The starting design, an 83-residue minibinder, lay with its second helix across the strands of a FecR C-terminal domain-containing protein from the Rhizobium/Agrobacterium group. All structures were modelled, and every effect on binding is a computational judgment of the predicted interface, not a measurement.

Target: MDNAPLSYVIEEMSRHFYGRIVVASSALADRRVSGTTKVANTDDALAFVTKALGVKVTRLGPLIVIRQ

Starting design: ESFLVAPLRAVADLPDDQSDLIYAWALYMADLLAASRGRGERQYRQLRRAIRRYETEGDAREIRRLLRRMADVPEVQEILANN

Computed backbone of the complex, before any changes:
Amino acid sequence: MDNAPLSYVIEEMSRHFYGRIVVASSALADRRVSGTTKVANTDDALAFVTKALGVKVTRLGPLIVIRQ
Amino acid sequence: ESFLVAPLRAVADLPDDQSDLIYAWALYMADLLAASRGRGERQYRQLRRAIRRYETEGDAREIRRLLRRMADVPEVQEILANN
Repeated sequence: MDNAPLSYVIEEMSRHFYGRIVVASSALADRRVSGTTKVANTDDALAFVTKALGVKVTRLGPLIVIRQ
Repeated sequence: ESFLVAPLRAVADLPDDQSDLIYAWALYMADLLAASRGRGERQYRQLRRAIRRYETEGDAREIRRLLRRMADVPEVQEILANN
């Protein structure tokens, strides 16, 4: 990925995840990420995003929340 | 009740310093309502307005009110039971 918004990365991850992934702020959804990750592996992709953006991940049943 | 109804009530009661989680549930609920093919359209419109208010003003009070009410709305309960 080259300078892609988080919202794009989340949409691609969602194609490979049985639940729902939501970003808890519009500002965070617009943040840019660059690098290589396998979006088909949800745990690897979440770890990448967490490290790249310094964000938290909270799980609420079928919902994964990416939050500051 | 659907297993999603109980968390809906619990999320609506979260403290203000966790209002970002309330917002996340509102976005999720809006997606479910949008996918319902016209069922819950009134609730969807109200929820989108409340979401916009939170995004612009940081005010989650309308989201809380709507999430609490939705737990008791038969149309919403039907939508949740199918997910």

Along that helix, binder L21, A24, W25 and L27 covered a hydrophobic patch formed by target V22, L63 and V65. Binder Y23 rested on the target's A24–S25 loop, Y28 lay against target R20 and L63, and D20 made a salt bridge to target R67. This design was the first template.

## Round 1: L4R + A24T

The computed result for L4R + A24T was much weaker binding, with no reliable placement. Binder L4, in the N-terminal loop, had no regular contact, whereas A24 sat against target V65, where a branched, polar threonine may fit poorly.

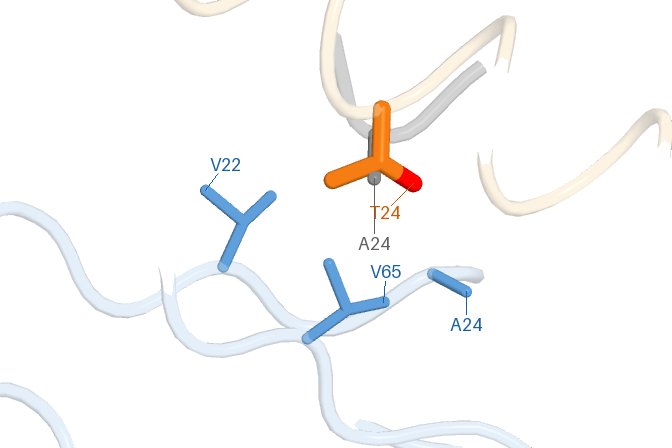
A24T near target V22, A24 and V65, with the old side chain gray, the new one orange and target residues blue. The close-ups each come from a single predicted structure, whose polar contacts are dashed; the discussion ignores those that don't recur across predictions.

## Round 2: Y23Q + Y28N

The predicted effect of Y23Q + Y28N was severely detrimental, and the docking became uncertain. Both binder tyrosines had lain against the target, and smaller amides probably could not replace their broad rings.

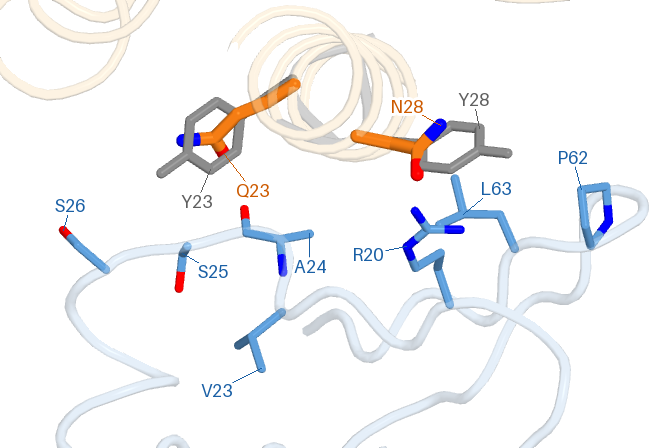
Y23Q + Y28N laid onto the template's pose, near target R20, A24, S25 and L63.

## Round 3: D20A + Y28T

In mutant D20A + Y28T, modelled binding was greatly diminished, leaving no trustworthy pose. The pair removed both the charge facing target R67 and the ring over target R20 and L63; either loss could explain it.

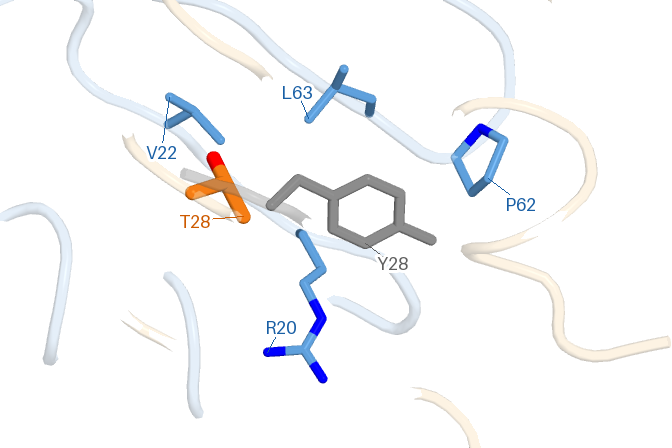
Y28T near target R20, V22, P62 and L63.

## Round 4: L21M + E55D

L21M + E55D was predicted to be roughly affinity-neutral. Methionine kept the leucine's contacts with target V65 and R67 but let go of T58, while binder D55, on the third helix, gained a hydrogen bond to target S26. These may have offset each other, and the template stayed unchanged.

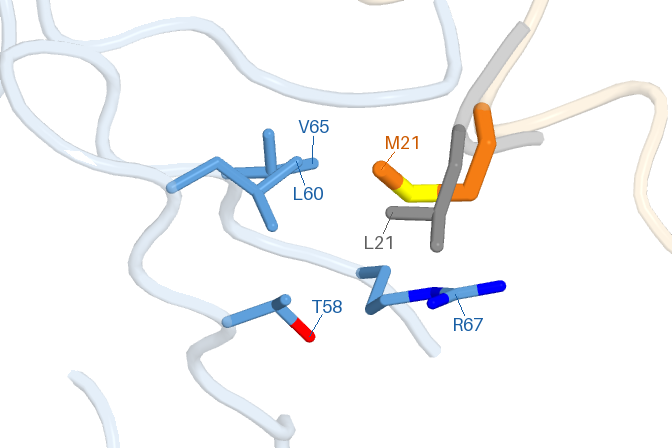
L21M near target T58, L60, V65 and R67.

## Round 5: L27Q + D31E

Here L27Q + D31E lowered predicted binding. Leucine had packed on target V22, but glutamine only grazed V22 and V23. Binder E31 gained a salt bridge to target R20, and L4 reached target P62, yet these apparently did not repay the lost hydrophobic packing.

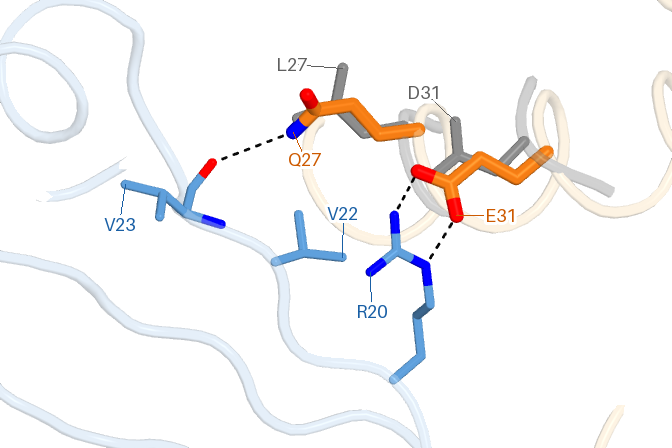
L27Q + D31E near target R20, V22 and V23.

## Round 6: L4M + Y28K

Much weaker binding was computed for L4M + Y28K, with no dependable pose. Binder L4 had no consistent contact in the template, so suspicion falls on the lysine, which replaced a ring with a positive charge beside target R20.

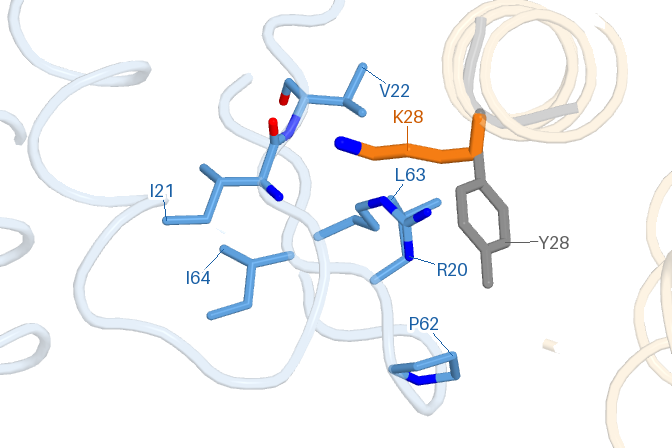
Y28K laid onto the template's pose, near target R20, V22, P62 and L63.

## Round 7: A24L + E55I

The modelled effect of A24L + E55I was strongly unfavorable, and the binder's position became unclear. Binder E55 had not engaged the target. Leucine at 24 suited target V65 chemically, but was probably too large for the alanine's space.

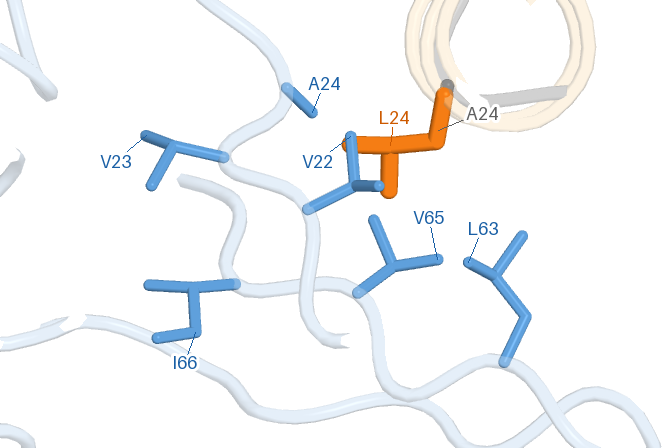
A24L laid onto the template's pose, near target V22, L63 and V65.

## Round 8: D20E + L21I

With D20E + L21I, predicted binding was sharply diminished and no convincing complex formed. Although conservative, the changes lengthened the acid paired with target R67 and reshaped the side chain on target T58, V65 and R67. This corner may need precise geometry.

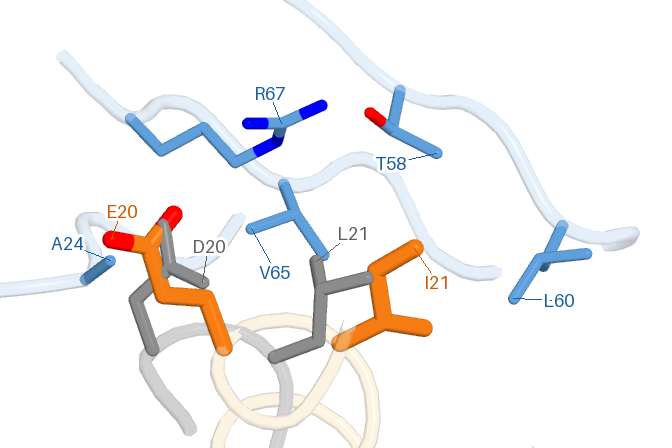
D20E + L21I near target T58, V65 and R67.

## Round 9: W25P + M29L

W25P + M29L came out as affinity-reducing in the prediction, without a secure pose. Binder M29 had no regular target partner. Proline removed the indole from target L63 and would also be expected to distort the binding helix.

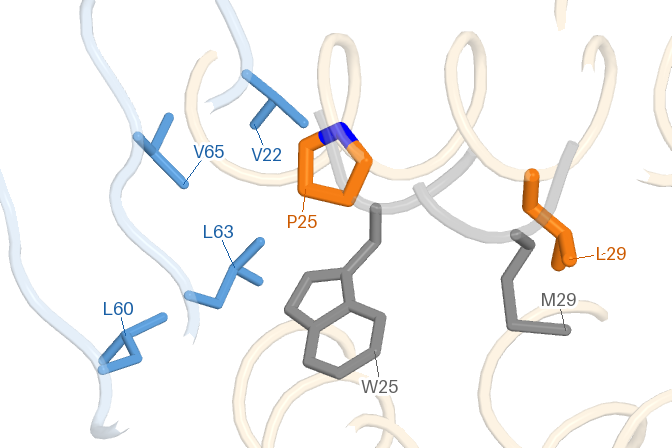
W25P + M29L near target V22, L60, L63 and V65.

## Round 10: F3Y + P7N

Here F3Y + P7N raised predicted binding, and the variant became the template. Neither of these binder loop positions had held a contact before; now Y3 packed on target G61 and N7 brushed target L60, G61 and P62. Binder L4, V11 and A24 also picked up target P62, L60 and V22, respectively. Losing the proline may have freed the loop to settle, though the changes were not tested separately.

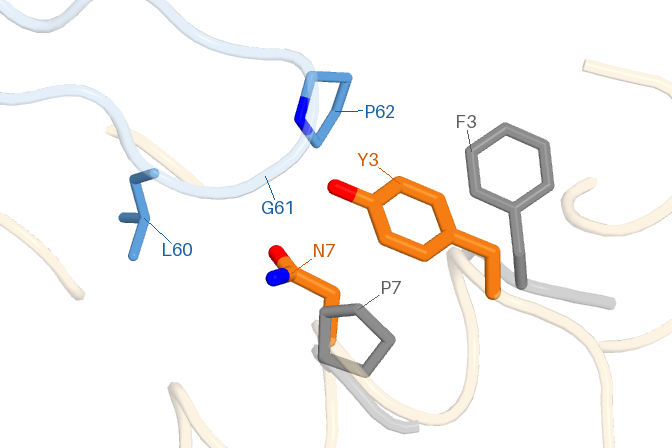
F3Y + P7N near target L60, G61 and P62.

## Round 11: V11E + Q18V

The calculation for V11E + Q18V gave far weaker binding and no settled placement. Binder Q18, in a loop, had only skimmed target R67. The likelier culprit was glutamate at 11, on the first helix, putting a charge where valine had covered target L60.

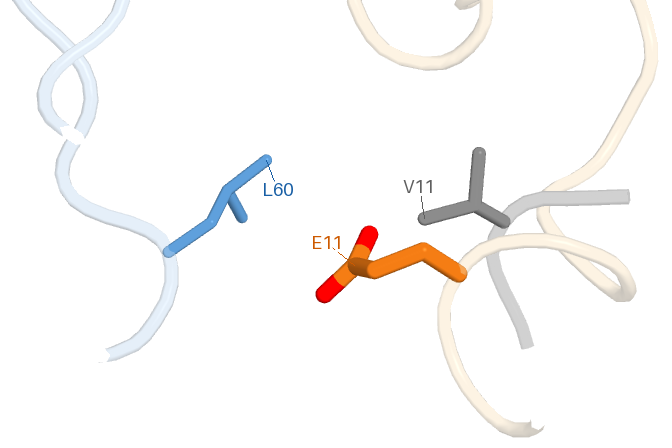
V11E near target L60.

## Round 12: Y3M + A24Y

The expected effect of Y3M + A24Y was highly detrimental, with the docking unresolved. The binder gave up its ring on target G61 and gained a bulky one where alanine had fitted against target V22 and V65, again suggesting crowding at 24.

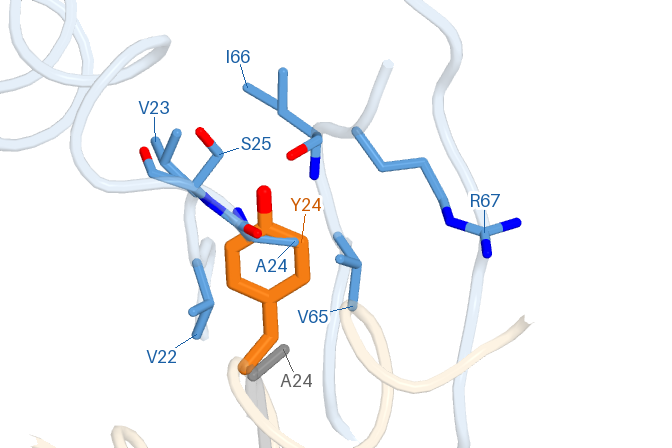
A24Y laid onto the template's pose, near target V22, A24 and V65.

## Round 13: V11M + Y23F

Mutant V11M + Y23F showed greatly diminished binding in the model. Yet binder M11 still met target L60 and F23 still met target A24; only binder L21's contact with target L60 disappeared. The contacts do not explain so large a drop.

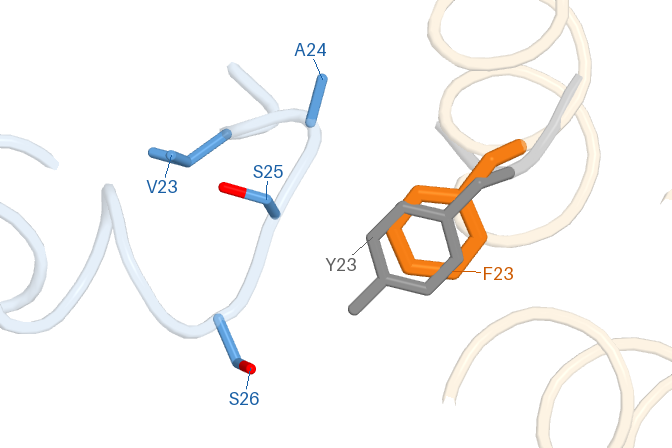
Y23F near target V23, A24, S25 and S26.

## Round 14: Y23I + L27A

Y23I + L27A was computed to be strongly affinity-reducing, and no pose was credible. Taking the ring off target A24 and shortening the side chain on target V22 probably left this flank of the helix underpacked.

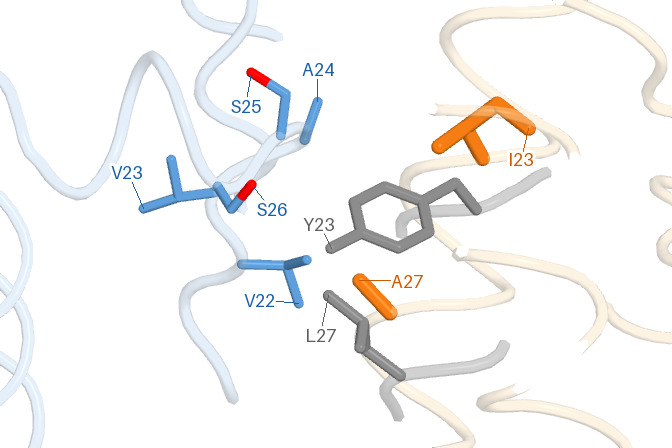
Y23I + L27A near target V22, V23, A24 and S25.

## Round 15: L21Q + Y23L

Here L21Q + Y23L lowered predicted binding steeply, leaving the arrangement in doubt. Binder L21 had nestled among target T58, L60, V65 and R67, a largely nonpolar seat presumably ill-suited to an amide. The ring on target A24 was lost as well.

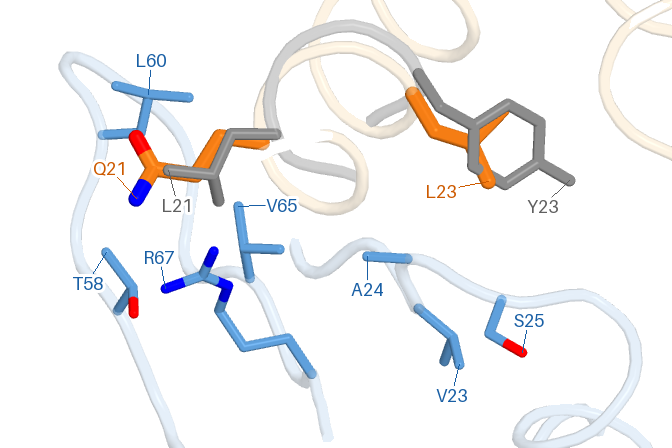
L21Q + Y23L laid onto the template's pose, near target A24, T58, L60, V65 and R67.

## Round 16: L27M + D31Q

Weaker binding was computed for L27M + D31Q. Methionine made only glancing contact with target V22, and neutral Q31 dropped the template's salt bridge to target R20. Binder Y28 also left target P62. New packing of binder Y3 on target P62 and D20 on target A24 apparently did not compensate.

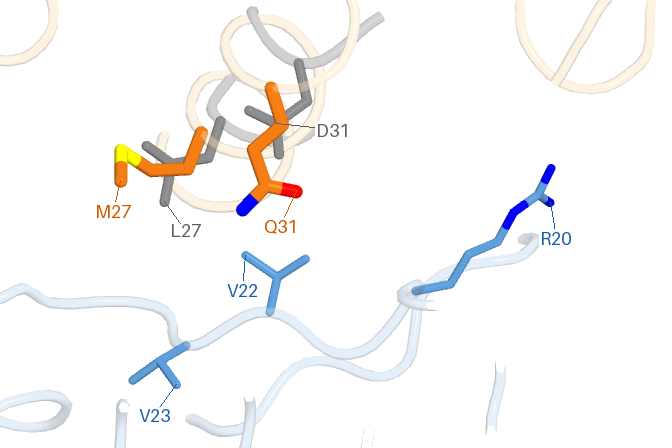
L27M + D31Q near target R20, V22 and V23.

## Round 17: L8E + E55D

The predicted effect of L8E + E55D was favorable, and both changes were kept. Position 8, on the binder's first helix, had no regular contact before or after, while the shorter acid at 55 again hydrogen-bonded to target S26. Binder E1 and Y3 formed backbone hydrogen bonds with target R59, and Y3 packed on target T58. Meanwhile, binder L4 left target P62, L21 left target L60, and D31 lost its bridge to target R20. Replacing the leucine may have repositioned the N-terminus, but neither change can be credited alone.

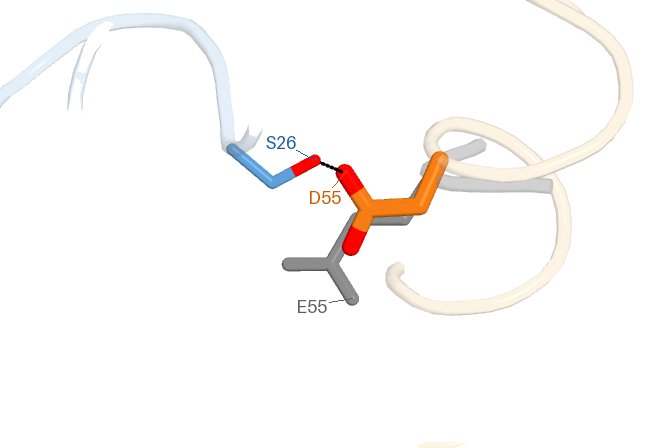
E55D near target S26.

## What the target wants

The best design carried F3Y + P7N + L8E + E55D. Its interface was confidently modelled, and its predicted binding far exceeded that of the start.

Final design: ESYLVANERAVADLPDDQSDLIYAWALYMADLLAASRGRGERQYRQLRRAIRRYDTEGDAREIRRLLRRMADVPEVQEILANN

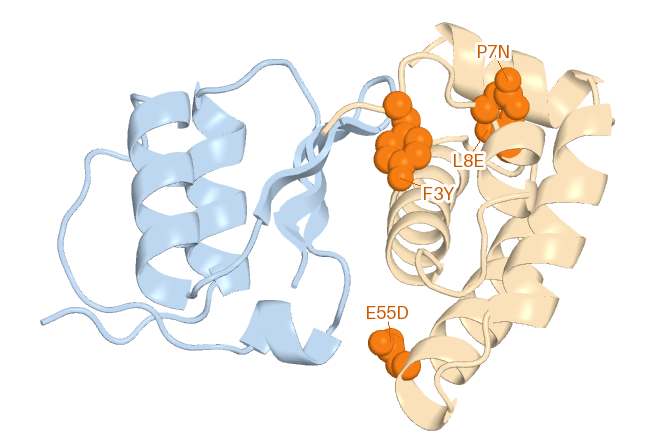
The final complex, with the target pale blue, the binder pale orange and side chains that differ from the start as orange spheres.

Because changes came in pairs, individual preferences are inferences. The predictions favor keeping the second helix's binding face: an aspartate at 20 for target R67, a leucine or possibly methionine at 21 for target V65, a small alanine at 24 over target V22 and V65, and a leucine at 27 for target V22. They also favor rings, with tyrosine at 23 on target A24 and S25, tryptophan at 25 on target L60, P62 and L63, and tyrosine at 28 on target R20, P62 and L63.

The predicted gains came around that core. They favor an N-terminus whose backbone pairs with target R59 and G61, with binder E1 reaching target R67 and binder Y3, A6 and V11 covering target L60, plus an aspartate at 55 for target S26. They disfavor bulk at 24, loss of the rings, proline in the binding helix, and polar or charged side chains on the hydrophobic contacts.